Design review: a nanobody against the UPF0235 protein KHX55_00235

The target is KHX55_00235, a protein from Pseudomonadota in the UPF0235 family, where the UPF label marks a family whose function is not characterized. The chain considered here may be one domain of a longer protein. The binder is a nanobody, a single antibody domain that reaches its target mainly through three loops, CDR1, CDR2 and CDR3. Residues in both chains are numbered sequentially along the sequence shown, not by an antibody scheme.

Target sequence: MHRVWEKSSRGIILRVRLAPNSSSCRKNGFFVTPEGEEYLKINVISVPEKGKANKELIAYLAKSLKMAKNEFEIISGELDRYKKILVRTDSENAAAQISRWTEEA

Starting binder sequence: QVQLVESGGGLVQAGGSLRLSCAASRSVSFTGIMGWYRQAPGKQRELVADIFGFGRKYYADSVKGRFTIARDNAKNTAYLQMNSLKPEDTAVYYCNAMELGGHVADLWGQGTQVTVSS

The two are predicted to dock like this:
């Protein structure tokens, strides 16, 4: 079992490895760094230019988790495929939903 | 070890203004999120405003249009400009910073009292 999220003072921090220029938006397994940090691999269709892939990633996450796009914020790795994304939620229900959704990869 | 020190709190009349400062104890740059929480007596601590390392800002609905967050990276300091203060803004205001290298880590200041009299 992979854990690609952690609680913080501002909500849930989700770790994503983005793969743009793919055939569809989907989860694509997990990546573990040599240091043991776990990322959920996510494919998006958009090309990796001028924030297009980032915007599509946020839209995909919002739709998948049934949350508003403005509840998601890229807080690390804006220009990198390894990203940390803040999900602004104080709900235990949302945390459980994120846990279930990420485990189905 | 980075420490955060708040200043600028105090007593002010409703409609007045205050500017809070949060200074980091080291010359390290803020690479993650710096922001402000507040806690009124008998209430839970709530997020007030955030500023991200690339300058993007977030505000709680209760303070939008009245509060402005800013950072000065040369001074390792974040500021919260609080205008049009209301008695319901009375609280202890806490600075928080999230360091984003590797595992996410939270740093908290000691808090500064803001009291808004009617």
């Amino acid at each position: 079992m992979h854990r690609v999220w952690e609680k913080s003072s501002r909500g849930i921090i989700l770790r994503v490895r983005l793969a743009p220029n793919s055939s569809s938006c989907r989860k694509n397994g997990f990546f573990v760094t040599p240091e043991g940090e776990e990322y959920l691999k996510i494919n998006v269709i958009s090309v990796p230019e001028k924030g297009k892939a980032n915007k599509e990633l946020i839209a995909y996450l919002a739709k998948s988790l049934k949350m508003a796009k403005n509840e998601f914020e890229i807080i690390s790795g804006e220009l990198d495929r390894y990203k940390k994304i803040l999900v602004r939620t104080d709900s235990e229900n949302a945390a459980a939903q994120i846990s279930r959704w990420t485990e189905e990869a | 070890q980075v420490q955060l020190v708040e200043s600028g709190g105090g007593l002010v009349q409703a409609g007045g203004s205050l500017r809070l400062s949060c200074a980091a104890s080291r010359s390290v740059s803020f690479t993650g999120i710096m922001g402000w929480y507040r806690q009124a007596p008998g209430k839970q601590r709530e997020l007030v405003a955030d500023i991200f390392g690339f300058g993007r800002k977030y505000y709680a609905d209760s303070v939008k249009g009245r509060f402005t967050i800013a950072r000065d990276n040369a001074k390792n300091t974040a500021y919260l400009q609080m205008n049009s203060l209301k008695p319901e803004d009375t609280a202890v205001y806490y600075c928080n910073a999230m360091e984003l290298g590797g595992h996410v880590a939270d740093l908290w200041g000691q808090g500064t009292q803001v009291t808004v009299s009617s």

The site on the target is mostly strand, with loops at its edges. E6, K7, S8, I13, R15, E37, E73, I75, S76 and K84 lie in strands; S9, R10, E35, E78 and R88 lie in loops. Two isoleucines, I13 and I75, offer nonpolar surface, and nearly everything around them is charged or polar.

The starting binder meets this surface with a mixed set of side chains. In CDR2, D50 forms salt bridges with target R10 and R88, R56 forms them with target E73 and E78, and F52 rests against E73 and I75. In CDR3, N96 hydrogen-bonds to R10, M98 lies over S8, R10 and I13, L100 covers I75, V104 sits against E6 and I13, and D106 hydrogen-bonds to S9. Structures and outcomes alike are computed, read from predicted models of the complex and judged at the interface; nothing here is measured, and whether any of these designs really binds is unknown. Each candidate below starts from the incumbent, the best design so far.

Upon V104F, the complex with the target is predicted to form less readily than the incumbent's. V104 is a CDR3 residue whose side chain contacts target E6 and I13. The model finds no reliable placement for F104, so its new contacts cannot be read. A likely reason is size: the aromatic ring is much larger than valine and may not fit where V104 sits. The incumbent keeps V104.

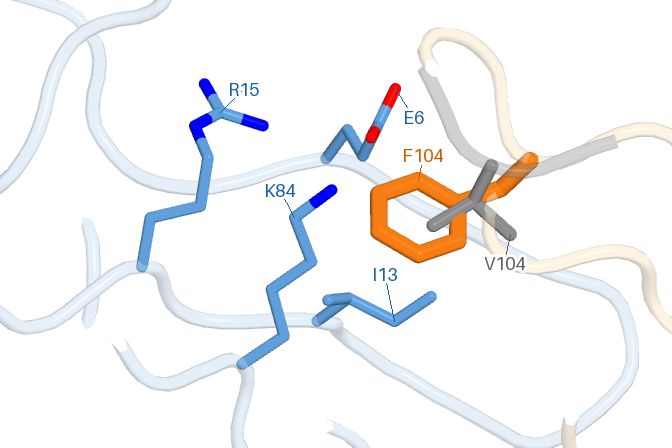
V104F in CDR3, with the old side chain in gray, the new one in orange, and target residues E6, I13, R15 and K84 in blue. Dashes in these pictures mark polar contacts in a single prediction; the discussion ignores those that don't recur across predictions.

The binder is next changed by F52E, and what follows for binding is a predicted impairment. F52, in CDR2, lies against target E73 and I75. No dependable position emerges for E52. The substitution puts a negative charge where the neighbor is E73, also negative, and repulsion between the two probably contributes. F52 stays in the incumbent.

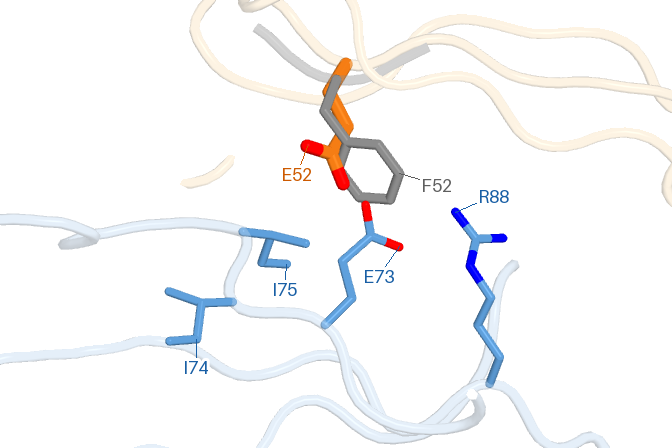
F52E in CDR2, shown with target residues E73, I74, I75 and R88.

For the substitution H103N, the predicted binding call is weakened relative to the incumbent. H103 is in CDR3 and makes only a glancing contact with target E6. The model gives no trustworthy pose for N103, and so slight an original contact does not explain the result. H103 is retained.

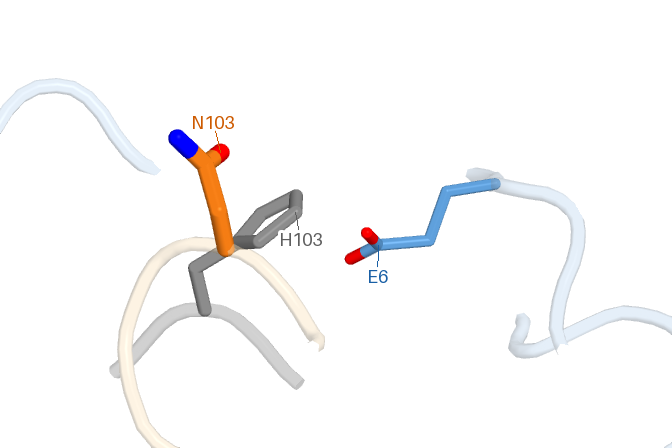
H103N in CDR3, shown with target residue E6.

For D106Y, the predicted change in binding is a decrease. D106, near the end of CDR3, packs against target S9 and hydrogen-bonds to both its side chain and its backbone. Where Y106 would go is left uncertain. Tyrosine is far bulkier than aspartate and carries no charge, so it is probably a poor substitute in a spot that a small acidic group fills. The incumbent keeps D106.

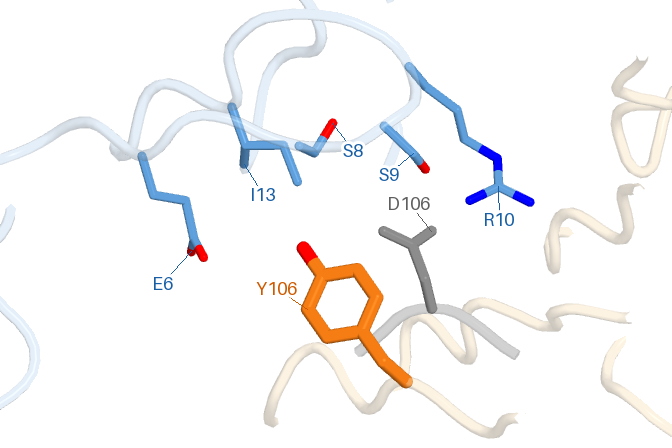
D106Y in CDR3, shown with target residues E6, S8, S9, R10 and I13.

In the Y58K variant, the interaction with the target is predicted to be preserved, at about the incumbent's level. Y58, in CDR2, packs against target R88. K58 instead forms a salt bridge with target E73, but it also brings a positive charge close to R88. Elsewhere, Y37 loses its hydrogen bond to the backbone of S9, and R56 loses its packing on E73. The new attraction is plausibly offset by the repulsion from R88 and these losses. With no predicted gain, the substitution is not carried forward.

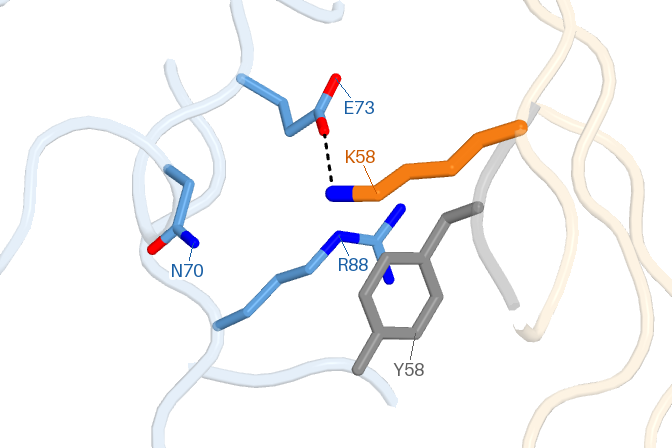
Y58K in CDR2, shown with target residues N70, E73 and R88.

Upon G102I, the complex with the target is predicted to form more readily. G102, in CDR3, has no side chain to offer and hydrogen-bonds to target K84 through its backbone. In the new model that backbone bond to K84 passes to the neighboring G101, while I102 lightly touches target E6, R15, E35 and E37. N96 gives up its packing on R10 but keeps its hydrogen bond there. The added side chain may help by covering surface that glycine leaves open, though its contacts are light and the inference is tentative. G102I is carried forward, and the incumbent now has I102.

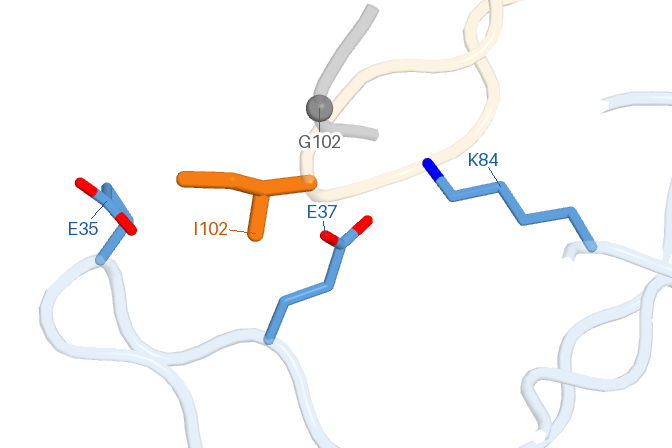
G102I in CDR3, shown with target residues E35, E37 and K84.

The binder is then changed by V104A, and what follows for binding is, by prediction, no net effect. V104 holds target E6 with a backbone hydrogen bond and packs on E6 and I13. A104 keeps the backbone bond, which does not depend on the side chain, but loses the packing. Nearby, D106 gains a salt bridge with target R10 while losing its packing on S9 and its hydrogen bond to the S9 backbone. The gained charge pairing may roughly balance the lost contacts. The incumbent keeps V104.

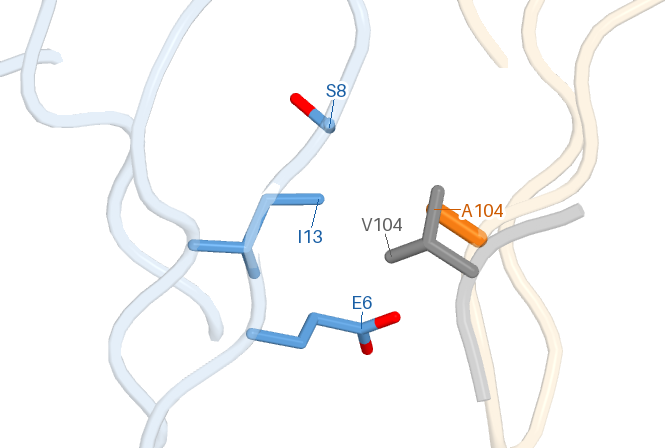
V104A in CDR3, shown with target residues E6, S8 and I13.

For the substitution R56F, the predicted binding call is far weaker than the incumbent. R56, in CDR2, forms a salt bridge with target E73, packs on it, and hydrogen-bonds to the backbone of I74. F56 has no dependable placement. Phenylalanine has no positive charge with which to answer E73, and that loss is the likeliest reason. R56 remains.

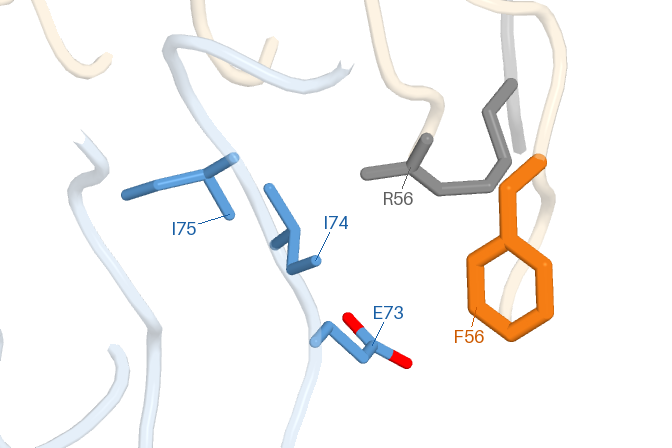
R56F in CDR2, shown with target residues E73, I74 and I75.

For M34Y, F52D, N96D and V104H, made together, the predicted change in binding is a large decrease. M34, in CDR1, only grazes target R10. F52 packs on E73 and I75, N96 hydrogen-bonds to R10, and V104 contacts E6 and I13. None of the four new side chains is placed with confidence. F52D again sets a negative charge near E73, which may be part of the cause, but the four substitutions cannot be separated. None is carried forward.

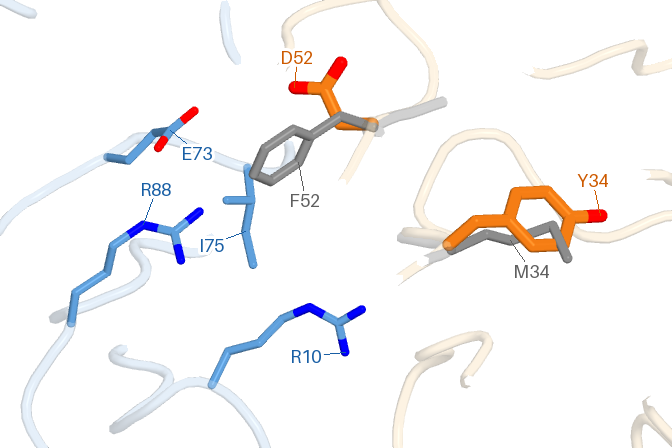
F52D and M34Y, with the variant laid onto the earlier design's pose, shown with target residues R10, E73, I75 and R88.

In the variant carrying M34Q, D50E, F52N and R56M, the interaction with the target is predicted to be weakened. The group alters most of the CDR2 contact surface: D50 with its salt bridges to target R10 and R88, F52 on E73 and I75, and R56 on E73. M34 contributes little to begin with. The new side chains have no settled positions. R56M removes the positive charge facing E73, a plausible contributor, but no single substitution can be blamed. The incumbent is unchanged.

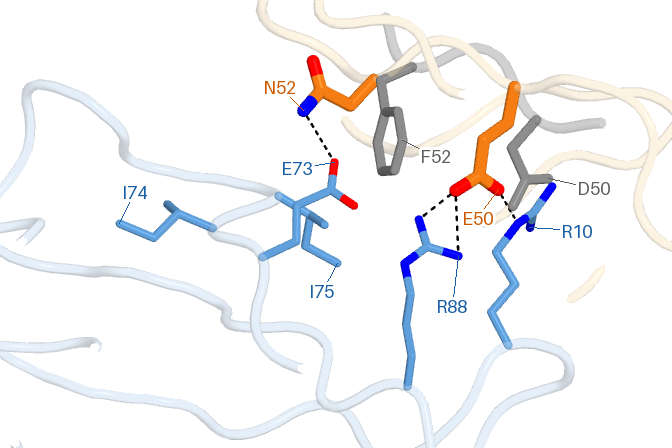
D50E and F52N in CDR2, shown with target residues R10, E73, I74, I75 and R88.

Upon T31I, N96Q, G101F and I102T together, the complex with the target is predicted to form far less readily. In the incumbent, T31 in CDR1 grazes target I75 and S76, N96 hydrogen-bonds to R10, G101 makes a backbone hydrogen bond to K84, and I102 lies lightly among E6, R15, E35 and E37. The replacements yield no reliable pose. Three neighboring or nearby CDR3 positions change at once, so the contacts cannot say which substitution matters most. All four are dropped.

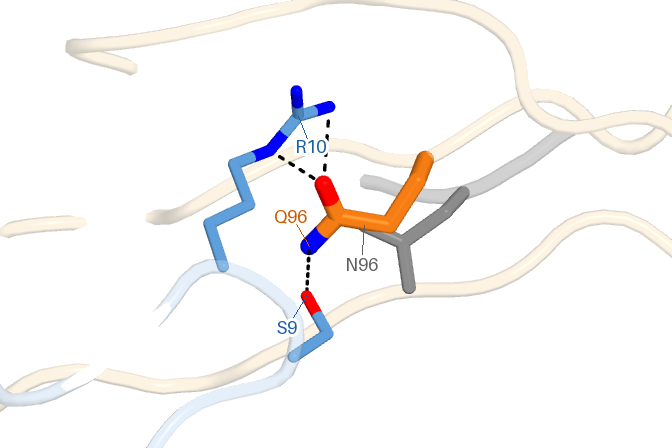
N96Q in CDR3, shown with target residues S9 and R10.

The binder is changed by T31D, G32A, F54N and M98L together, and what follows for binding is a predicted enhancement. The contacts shift only a little. D31 in CDR1 grazes target I75 and S76, as T31 does; A32, like G32, makes no steady contact. In CDR2, N54 comes lightly near target E78, where F54 touches nothing. In CDR3, L98 packs on S8 and R10, where M98 packs on R10 alone. That extra contact may help, but the gain belongs to the group and cannot be assigned within it. All four substitutions are carried forward.

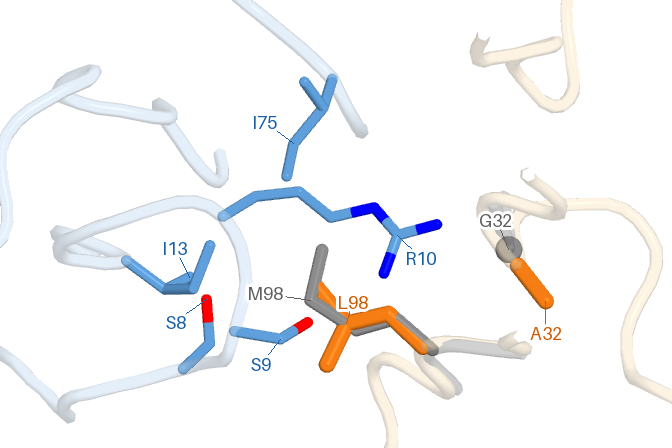
M98L and G32A, shown with target residues S8, S9, R10, I13 and I75.

For the substitution G101Q, the predicted binding call is improved relative to the incumbent. G101 makes a backbone hydrogen bond to target K84. Q101 lacks that bond but lightly touches E37 and K84 with its side chain. Its neighbors change too: L100 now packs on I13, and I102 gains a backbone hydrogen bond to E37. A polar side chain is a reasonable match for two charged target residues, and this may contribute. G101Q is carried forward.

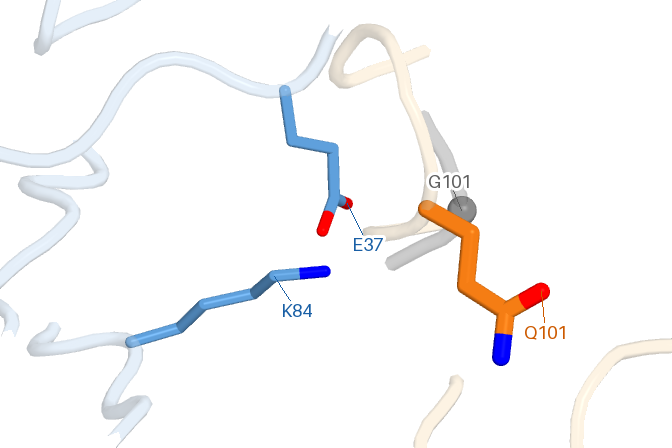
G101Q in CDR3, shown with target residues E37 and K84.

For K57T, the predicted change in binding is essentially none. K57 lies in CDR2 but makes no steady contact with the target, and neither does T57. A position that does not meet the target in either form would be expected to matter little. The incumbent keeps K57.

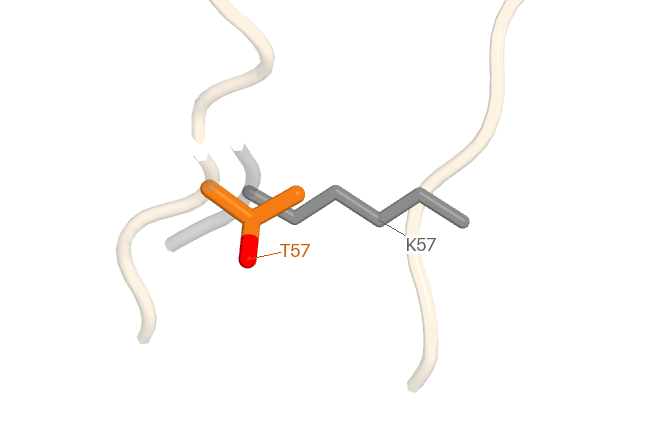
K57T in CDR2, where no target residue is close enough to be drawn.

In the V104A variant, now tested in the incumbent that carries Q101, the interaction with the target is predicted to be severely weakened. A104 again keeps the backbone hydrogen bond to target E6 and loses the packing on E6 and I13. This time L100 also loses its packing on I13, I102 its backbone hydrogen bond to E37, and D106 its hydrogen bond to the S9 backbone. Y37 and D50 gain packing on R10, and Q101 gains a backbone hydrogen bond to K84, without making up the difference. Alanine's smaller side chain may leave the neighboring contacts less well supported in this version of the loop. V104 stays.

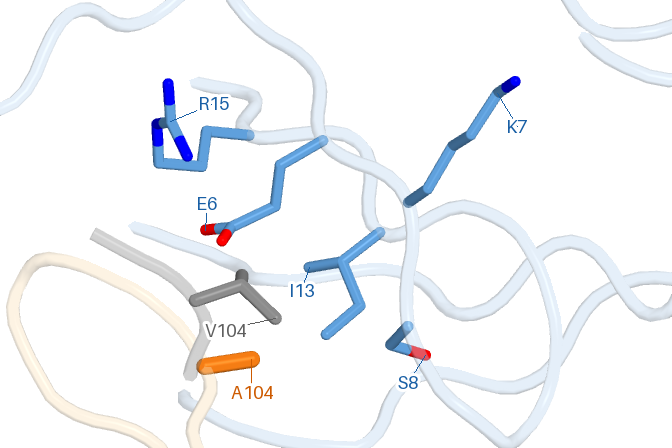
V104A in the Q101 background, shown with target residues E6, K7, S8, I13 and R15.

Upon D50E, N54R, N96R and L100S together, the complex with the target is predicted to form far less readily. D50 forms a salt bridge with target R10, N96 hydrogen-bonds to R10, and N54 sits lightly near E78. L100 packs on I13 and I75 and makes a backbone hydrogen bond to K84. None of the replacements has a trustworthy position. N96R would bring a positive charge toward the positive R10, a likely strain, though the result belongs to all four. The incumbent stands.

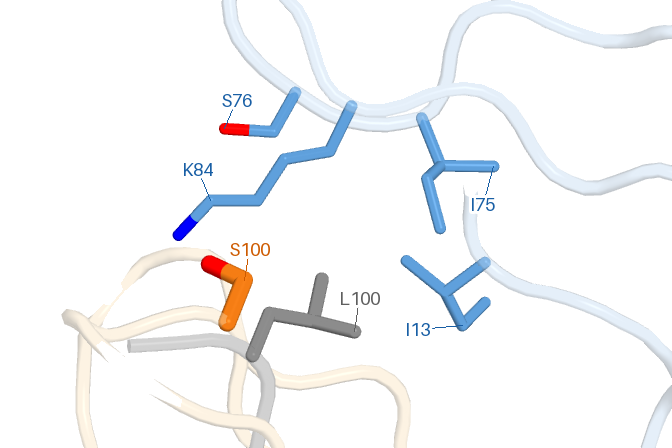
L100S in CDR3, with the variant laid onto the earlier design's pose, shown with target residues I13, I75, S76 and K84.

The binder is changed by V28L, and what follows for binding is a predicted enhancement. V28 is in CDR1 and makes no steady contact with the target; L28 makes none either. The contacts therefore do not explain the gain. V28L is carried forward.

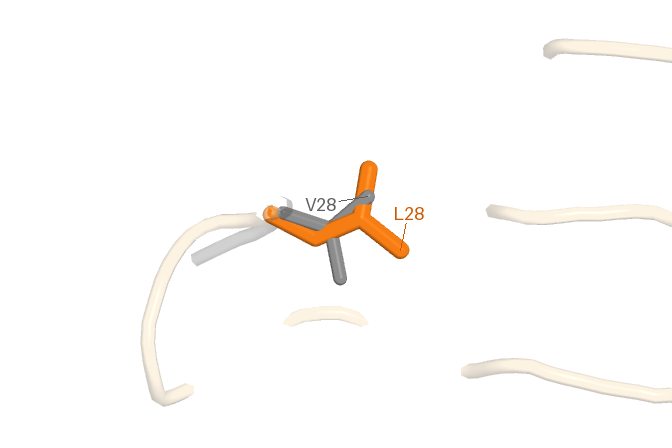
V28L in CDR1, where no target residue is close enough to be drawn.

The best design overall is this one, with V28L, T31D, G32A, F54N, M98L, G101Q and G102I relative to the start. It is predicted to bind far better than the starting design, and its modelled interface is confident. In that model D31 forms a salt bridge with target K84 and a hydrogen bond with S76, while I102 packs on E35 and E37.

Final binder sequence: QVQLVESGGGLVQAGGSLRLSCAASRSLSFDAIMGWYRQAPGKQRELVADIFGNGRKYYADSVKGRFTIARDNAKNTAYLQMNSLKPEDTAVYYCNALELQIHVADLWGQGTQVTVSS

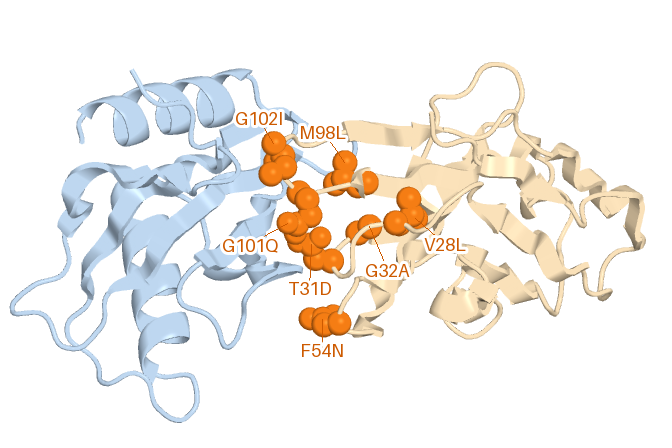
The whole final complex, with the target in pale blue, the binder in pale orange, and the side chains that differ from the start as orange spheres.

What this target wants, as far as the predictions go, is charge matched to charge around a small nonpolar center. R56 is the clearest case: it needs a positive side chain to face target E73, and R56F is predicted to be far worse. R56M also falls in a group that does poorly. D50 pairs with target R10, and both groups containing D50E are predicted to lose, though neither isolates it. At 96, asparagine's hydrogen bond to R10 is worth keeping; aspartate, glutamine and arginine all appear only in losing groups, so the evidence is suggestive. D106 suits S9, and tyrosine is not favored there.

The nonpolar center calls for fitted side chains. F52 covers I75 beside E73, and glutamate is disfavored there; aspartate and asparagine appear only in losing groups. V104 seems to need a middle size: phenylalanine is predicted to be worse, while alanine is neutral in one background and far worse in another. L100 spans I13 and I75, and its one replacement, serine, sits in a losing group. Leucine at 98 is compatible with a better design, but its own share is unknown.

The tip of CDR3 rewards side chains in place of glycine, with Q101 and I102 each predicted to help when introduced alone. In CDR1, D31 is well placed for K84 and S76 in the final model, although it arrives with three other substitutions. The predictions favor keeping these anchors, avoiding negative charge at 52 and loss of positive charge at 56, and retesting a substitution when its neighbors change, as V104A shows. V28L is a reminder that a predicted gain can come from a position with no contact to account for it.